# Reshaping a nanobody against TusD, swap by swap

The target was sulfurtransferase complex subunit TusD from Alteromonadaceae: MSRYSVLVTSPPYDNDRASRALAFCHHLLADGQEIEQIFFYQAGIYNAMPQMNPPNDEVNIYQAWCDLKLKAQTSLRVCMTAGDKRGVTGTGEDKAFEHTGLSDFFTSLHQCEHLVQF

The starting binder was a nanobody (VHH): QVQLVESGGGLVQAGGSLRLSCAASGFTGPTFAMAWFRRAPGKEREFVAAIRVESGSTYYTDSVKGRFTISRDHAKNTVSLQMNSLRPEDTAVYYCARLTLEEDSPYPLYKIYWGQGTRVTVSA

A model of the two together, with the target as the first chain:
């Protein structure tokens, strides 16, 4: 068993990296691995926008992360400074993503054998 | 063989200063970050400070902000921790950590490497 931190620096929908991060996380779970945290940094913070409304033939990436959080019993974390800089803030009712700093990312990282970046 | 070797630990009185250094050798892949963690007796290892290699950005746990400074020397492949205004609660074994890309992985996968630790004791 390996314990992973997943770092997402890519935005949703501009390329397939956020979708590949989702697929990777589901692969880890199917393989019996653990996910300590999924941390959204830089442009990756846009994955945490609940107002995303993609065309019907595209996956709703926000909802996909929420579904993964429940399945994996893991933490979704967004860099507060990166979010503030880009106008992405948490809503009062949106408890799916924890807005925090990279110090919390590093704190949880010591419990992991691996870090994967998308 | 990769190796991380910490140095600079010792005994110091409260209010004093120490500088820790961590020398890395044998690493071939890109490094995501270098960091310091510490382990006080009977406690879990906790994060102290980190520096992102790409950006040079630094991060600190709240209890050391304004007192500790992490830095790196590219030419010597070292990371240092300047610890000022030391307190008895800073007493711990300090560990260097390095997150380096694992070159034989099909993913951008970083492995976390740990040093052996250096002991810091801060007397009242």
């Amino acid at each position: 068993m390996s314990r992973y931190s997943v770092l997402v620096t890519s935005p949703p929908y501009d390329n397939d990296r956020a979708s590949r991060a989702l697929a990777f996380c589901h692969h880890l779970l199917a393989d019996g691995q653990e996910i300590e945290q999924i941390f959204f940094y830089q442009a990756g913070i846009y994955n945490a926008m609940p107002q995303m409304n993609p065309p019907n033939d595209e996956v709703n990436i926000y909802q996909a992360w929420c579904d993964l959080k429940l399945k994996a019993q893991t933490s979704l974390r967004v860099c507060m400074t990166a979010g503030d800089k880009r106008g992405v803030t948490g809503t009062g009712e949106d408890k799916a993503f924890e807005h925090t700093g990279l110090s919390d990312f590093f704190t949880s990282l010591h419990q992991c054998e691996h870090l994967v970046q998308f | 063989q990769v190796q991380l070797v910490e140095s600079g630990g010792g005994l110091v009185q409260a209010g004093g200063s120490l500088r820790l250094s961590c020398a890395a050798s044998g690493f071939t892949g890109p490094t995501f970050a270098m960091a310091w963690f510490r382990r006080a007796p009977g406690k879990e290892r906790e994060f102290v400070a980190a520096i992102r290699v790409e950006s040079g950005s630094t991060y600190y746990t709240d209890s050391v902000k304004g007192r500790f400074t992490i830095s790196r020397d590219h030419a010597k492949n070292t990371v240092s921790l300047q610890m000022n205004s030391l307190r008895p609660e800073d007493t711990a074994v300090y560990y260097c950590a390095r997150l380096t890309l694992e070159e034989d992985s099909p993913y951008p996968l970083y492995k976390i490497y740990w040093g052996q630790g250096t002991r810091v004791t801060v007397s009242a």

The site combined a target helix, bearing Phe105, Phe106 and His110, with a strand running from His114 to Phe118. The binder's CDR1 and CDR2 loops and framework covered the helix, while CDR3 paired with the strand through backbone hydrogen bonds. Numbering is sequential along each chain and follows no antibody scheme.

Nothing was measured: all structures and effects on binding were predicted by a model. Each variant was compared with the parent sequence, the best design up to that point.

## 1. Positions 32, 34 and 100

The first variant changed phenylalanine 32 to leucine, methionine 34 to leucine and threonine 100 to glycine. Only Phe32 had steadily touched the target, at Leu7, Phe105, Phe106 and Leu115. Predicted association was strongly disfavored relative to the parent sequence, which was kept. No reliable pose emerged, perhaps because that hydrophobic cluster needed the ring, though no swap was isolated.

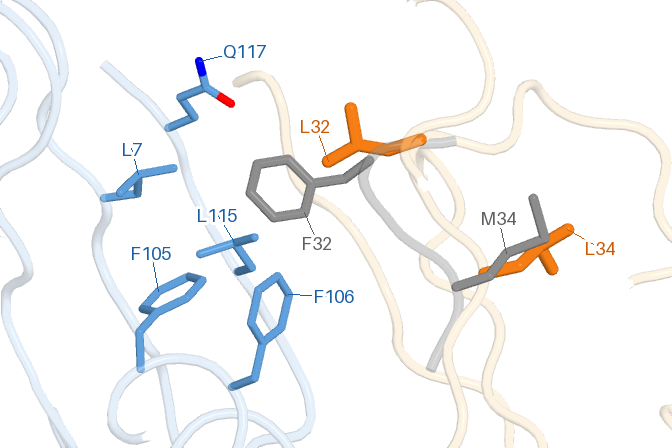
Phenylalanine 32 and methionine 34 to leucine (old side chains gray, new orange), with target Leu7, Phe105, Phe106 and Leu115 (blue). Throughout, dashed lines are the polar contacts of just the one model drawn; a bond that most other predictions lack is treated as absent in the text.

## 2. Position 31

Swapping threonine 31 to serine trimmed a CDR1 residue with no lasting target contact. Honestly, the mutant looked like an improvement in the prediction, and it became the parent sequence. Serine made no lasting contact either, leaving the gain unexplained.

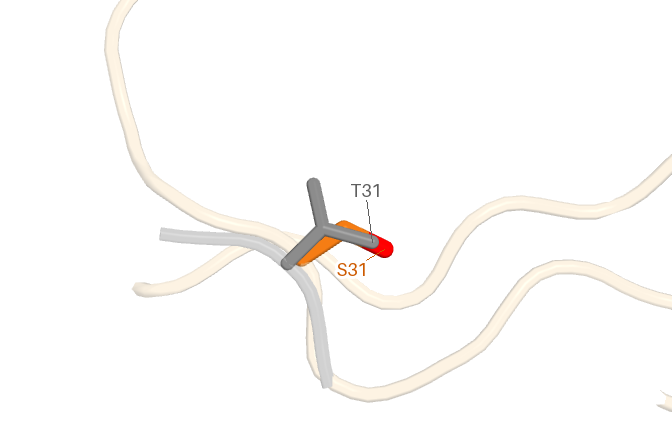
Threonine 31 to serine, with no target residue close enough to draw.

## 3. Position 56

Changing glycine 56 to aspartate added charge at a CDR2 position outside the interface. This yielded a binder predicted to match the parent sequence, which stayed. Aspartate also left the target alone, probably explaining the tolerance.

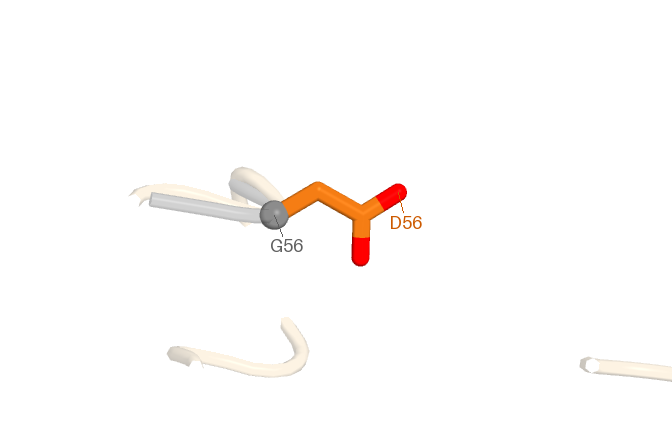
Glycine 56 to aspartate, with no target residue nearby.

## 4. Positions 102 and 108

This variant changed glutamate 102 to leucine and proline 108 to asparagine. The glutamate had no steady partner; the proline lay against target Gln117, their backbones hydrogen bonded. With both swaps in place, the binder was expected to bind as before, and neither was kept. Leucine found no partner, and asparagine preserved the proline's contacts.

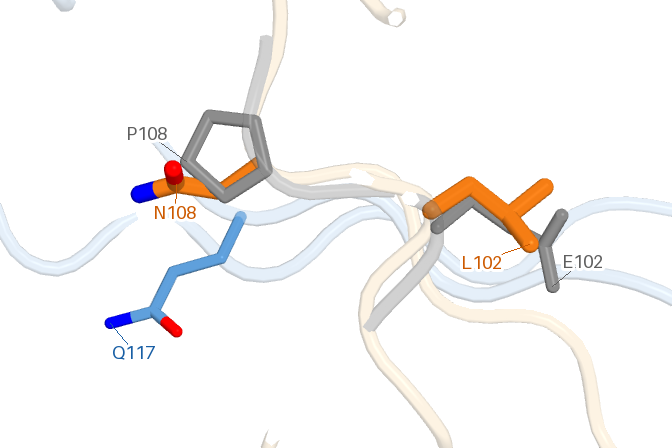
Glutamate 102 to leucine and proline 108 to asparagine, with target Gln117.

## 5. Position 108

Next, proline 108 to asparagine was tried alone, opposite target Gln117. Bearing this swap, the binder had unchanged predicted strength, so the parent sequence stood. Packing and the backbone bond persisted, suggesting that neither required proline's ring.

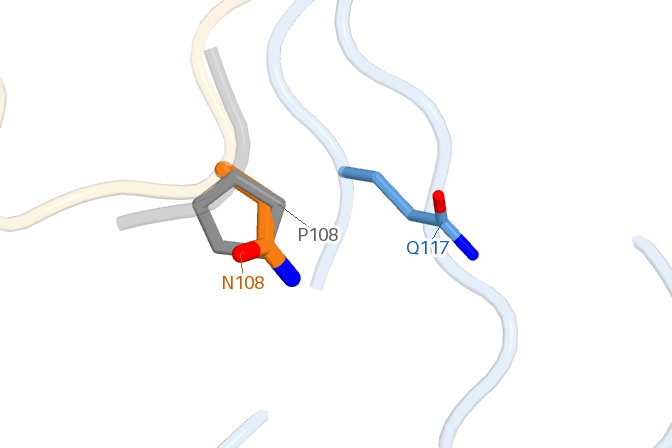
Proline 108 to asparagine, with target Gln117.

## 6. Positions 59 and 110

The swaps were tyrosine 59 to arginine and tyrosine 110 to arginine. The first tyrosine had rested on target Leu102 and Phe106; the second held target Leu115 through packing and a backbone bond. In the computational screen, the pair was predicted to weaken binding greatly and was dropped. No dependable pose remained, plausibly because charged side chains suited these greasy surfaces poorly.

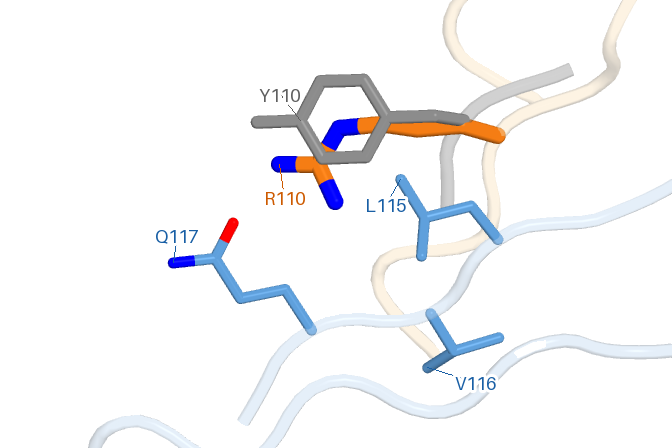
Tyrosine 110 to arginine, with target Leu115, Val116 and Gln117.

## 7. Positions 107 and 110

Changing tyrosine 107 to proline and tyrosine 110 to lysine removed one ring from target Phe24 and Val116 and another from target Leu115. Modelled association was heavily disfavored, and the parent sequence remained. Proline still met Phe24, but lysine only grazed Leu115, and the backbone bonds to target Leu115 and Gln117 vanished. Disrupted strand pairing probably outweighed new packing elsewhere.

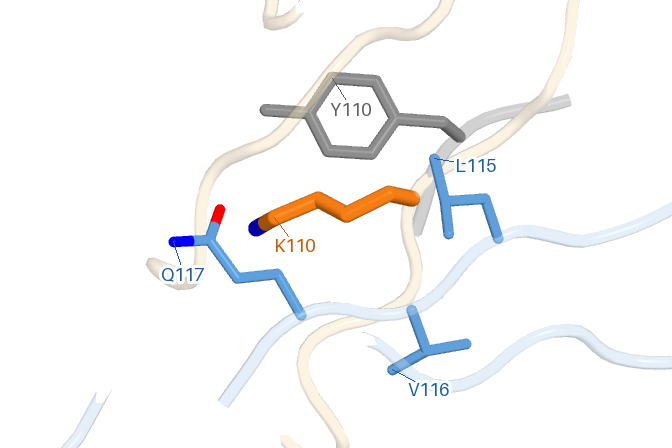
Tyrosine 110 to lysine, with target Leu115, Val116 and Gln117.

## 8. Position 99

Swapping leucine 99 to threonine shortened a side chain that had leaned on target Leu109 and Leu115. The mutant looked like a step backward in the model and was set aside. Threonine made no steady contact, and binder Tyr107 left target Val116, so lost packing apparently went uncompensated in this parent sequence.

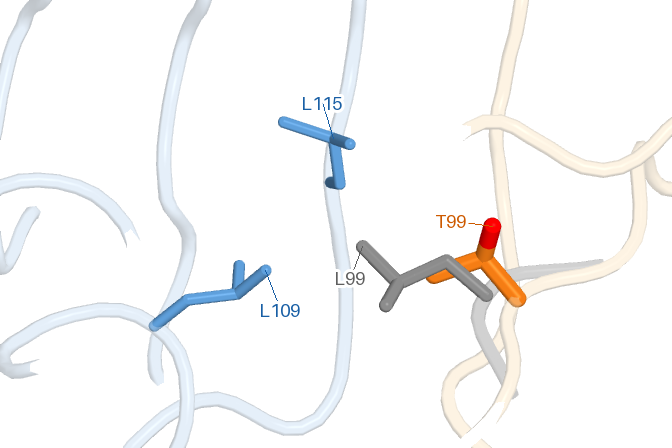
Leucine 99 to threonine, with target Leu109 and Leu115.

## 9. Positions 33, 59 and 107

This variant combined alanine 33 to methionine, tyrosine 59 to alanine and tyrosine 107 to leucine. The old residues had touched target Phe106, Leu102 with Phe106, and Phe24 with Val116, respectively. The swaps yielded a far looser predicted binder and were discarded. Methionine still met Phe106, alanine scarcely reached its partners, and leucine lay on target Phe24 and Phe118. Lost aromatic surface or crowding by methionine could have been responsible.

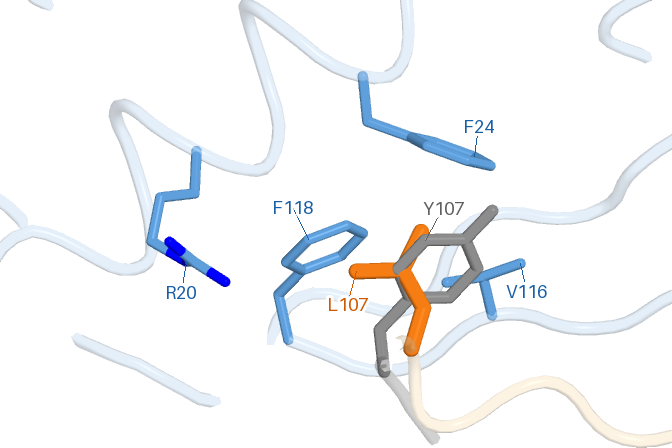
Tyrosine 107 to leucine, with target Arg20, Phe24, Val116 and Phe118.

## 10. Positions 32 and 108

Here phenylalanine 32 to leucine, in the target's hydrophobic cluster, accompanied proline 108 to asparagine, beside target Gln117. Once both were made, the binder was predicted to bind far more loosely, and the parent sequence stayed. Leucine merely brushed target Leu115 and Gln117, and binder Ala33 lost target Phe106. Asparagine kept its contacts and had been neutral alone, which pointed to the missing ring.

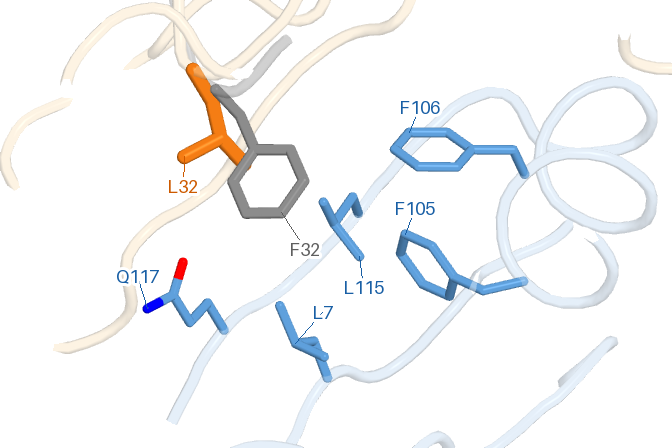
Phenylalanine 32 to leucine, with target Leu7, Phe105, Phe106 and Leu115.

## 11. Positions 52, 100 and 102

The swaps were arginine 52 to isoleucine, threonine 100 to glycine and glutamate 102 to leucine, all at positions lacking steady target contacts. Bearing them, the binder was predicted to bind more strongly and became the parent sequence.

Isoleucine settled against target Phe106, glycine stayed out of contact, and leucine skimmed target His114. Binder Tyr59 and Tyr107 gained hydrogen bonds to target Tyr41 and Arg20, respectively, while leaving target Phe106 and Phe24. Isoleucine's nonpolar surface plausibly suited Phe106, but no single swap could be credited.

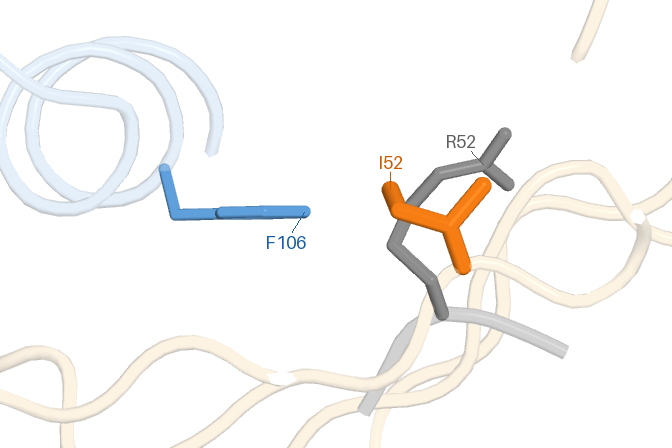
Arginine 52 to isoleucine, with target Phe106.

## 12. Position 108

On the new parent sequence, proline 108 to asparagine again altered the backbone partner of target Gln117. The screen predicted unchanged binding, and the swap was not kept. Asparagine added a side-chain hydrogen bond to Gln117, while binder Tyr107 shifted from target Arg20 to Phe24 and Val116. The new bond may only have repaid the cost of displacing water.

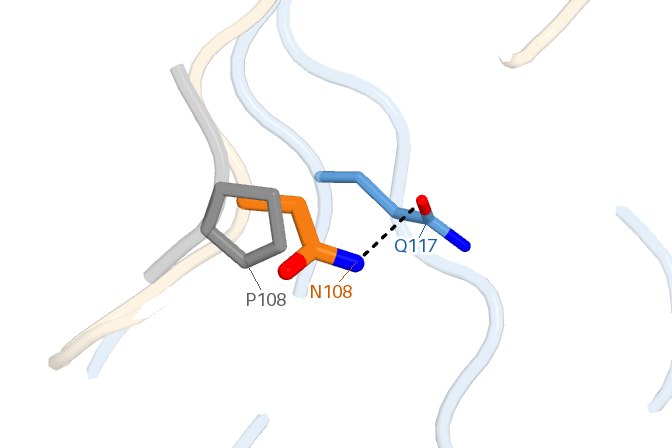
Proline 108 to asparagine, with target Gln117.

## 13. Position 107

Swapping tyrosine 107 to arginine replaced a residue that had hydrogen bonded to target Arg20 and lain against it and Phe118. Computed association was strongly disfavored, so tyrosine stayed. Arginine held no steady contact, possibly because target Arg20 repelled it.

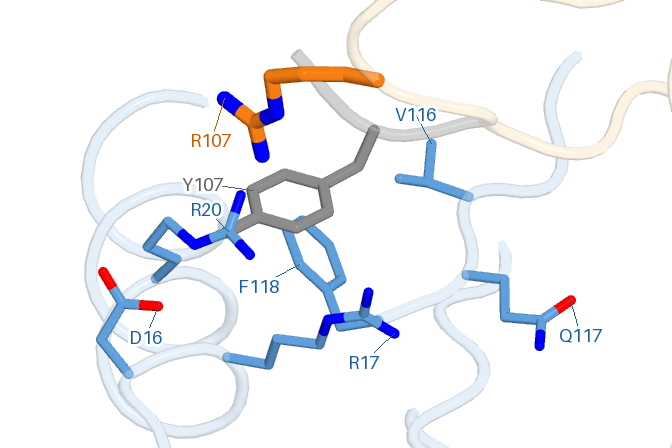
Tyrosine 107 to arginine, with target Asp16, Arg17, Arg20 and Phe118.

## 14. Position 109

Changing the binder's leucine 109 to tyrosine enlarged a side chain resting on target His114. Honestly, this looked like a predicted step backward, and leucine was retained. Tyrosine hydrogen bonded to His114 and reached target Val116, but binder Ile112 lost a backbone bond to target Glu113. The added bulk may have strained the strand pairing.

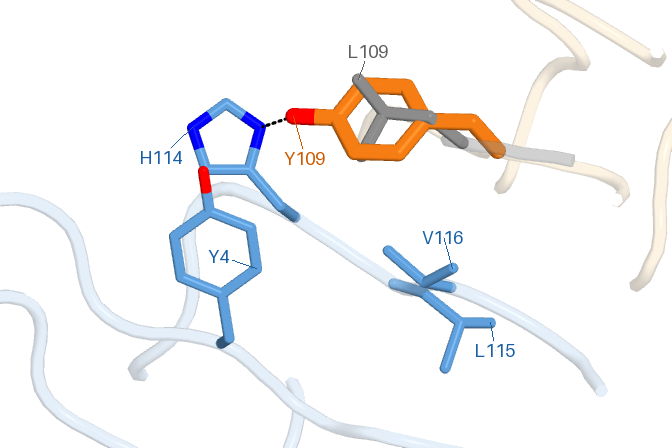
Binder leucine 109 to tyrosine, with target Tyr4, His114 and Val116.

## 15. Positions 32 and 109

This variant changed the binder's phenylalanine 32 to valine and leucine 109 to proline. The former had touched target Leu7, Phe105 and Leu115, the latter His114. The swaps yielded a much looser binder in the model and were rejected. No trustworthy pose was found; valine may have underfilled the cluster, or proline distorted CDR3.

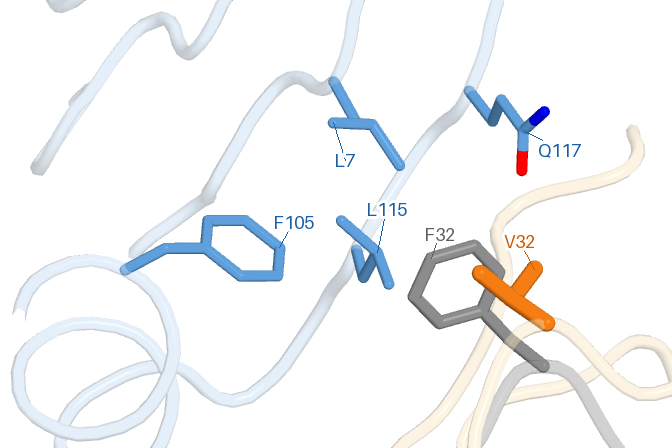
Phenylalanine 32 to valine, with target Leu7, Phe105 and Leu115.

## 16. Positions 33, 109 and 110

The binder swaps were alanine 33 to leucine, leucine 109 to isoleucine and tyrosine 110 to valine, at positions contacting target Phe106, His114 and Leu115, respectively. With these made, the binder was expected to bind far more loosely, and none was kept. It could not be placed reliably, leaving crowding at Phe106 and loss of the tyrosine ring as possible causes.

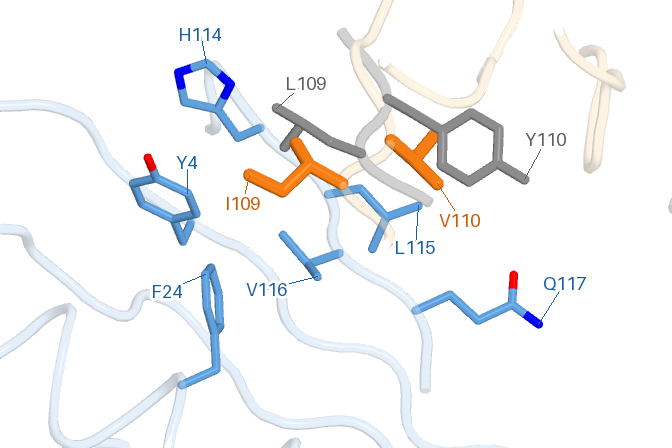
Binder leucine 109 to isoleucine and tyrosine 110 to valine, with target His114 through Gln117.

## 17. Positions 99 and 108

Here leucine 99 to threonine joined proline 108 to asparagine. The leucine had touched target Leu109 and Leu115, and the proline's backbone had bonded to target Gln117. Bearing both swaps, the binder was predicted to bind more strongly and became the parent sequence.

Threonine hardly reached Leu115, while binder Asn108 and Tyr110 gained side-chain hydrogen bonds to Gln117. Asparagine alone had been neutral and threonine unfavorable in an earlier parent sequence, so the benefit seemed to depend on context, perhaps through a resettling of CDR3.

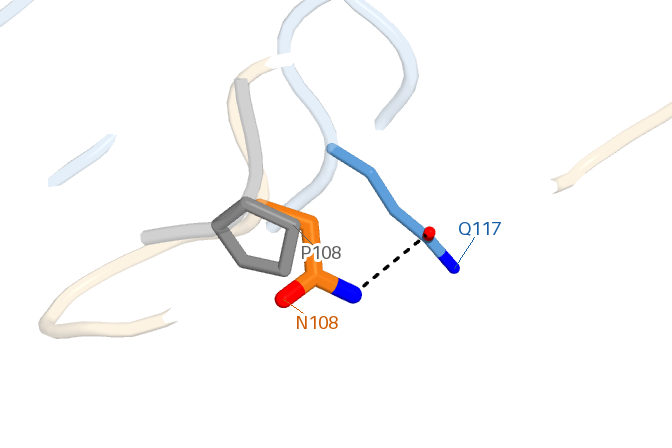
Proline 108 to asparagine, with target Gln117.

## 18. Positions 59, 107 and 112

This variant changed tyrosine 59 to isoleucine, tyrosine 107 to asparagine and isoleucine 112 to valine. On the target, the first had engaged Tyr41 and Leu102; the second Phe24, Val116 and Phe118; and the third Leu109 and Glu113. The screen predicted essentially unchanged binding, and the parent sequence stood.

Isoleucine covered target Leu102, Ser103 and Phe106, asparagine retained only Phe118, and valine added packing against Glu113. Gains along the helix may have offset losses elsewhere.

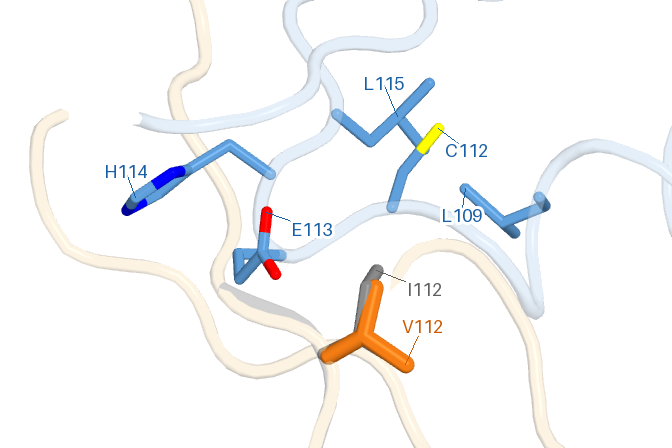
Binder isoleucine 112 to valine, with target Leu109, Cys112 and Glu113.

## The resulting design

The best design was variant 17: QVQLVESGGGLVQAGGSLRLSCAASGFTGPSFAMAWFRRAPGKEREFVAAIIVESGSTYYTDSVKGRFTISRDHAKNTVSLQMNSLRPEDTAVYYCARTGLLEDSPYNLYKIYWGQGTRVTVSA

It carried Ser31, Ile52, Thr99, Gly100, Leu102 and Asn108, and was predicted to bind far better than the starting nanobody, with a confidently modelled interface.

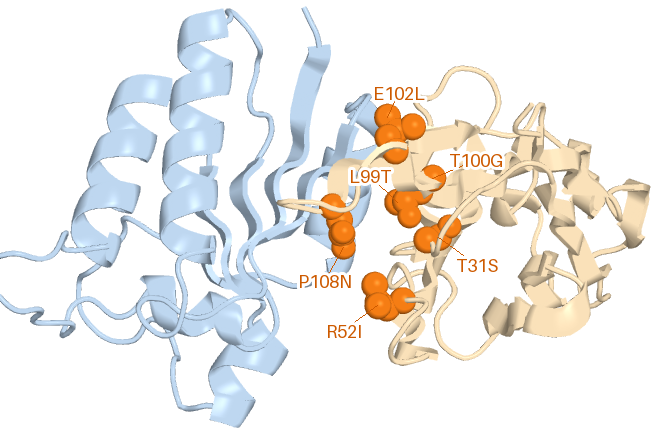
The final complex, with the target pale blue, the binder pale orange and changed side chains as orange spheres.

## What TusD wanted from a binder

Over the target helix, the predictions favored hydrophobic cover: aromatic binder Phe32 against target Leu7, Phe105 and Leu115, and binder Ala33, Phe37, Phe47, Ala50 and Ile52 around target Phe106. Along the strand, they favored intact backbone bonds from binder positions 108, 110 and 112, with proline or asparagine at 108, leucine at 109 and tyrosine at 110. Tyrosines suited binder positions 59 and 107, although isoleucine and asparagine were tolerated there in one combination.

The predictions disfavored shrinking binder Phe32, or placing arginine at 107 or tyrosine at 109. Variants that enlarged binder Ala33 or replaced Tyr110 also fared poorly, though always alongside other swaps. Preserving the strand pairing appeared to matter more than adding side-chain contacts.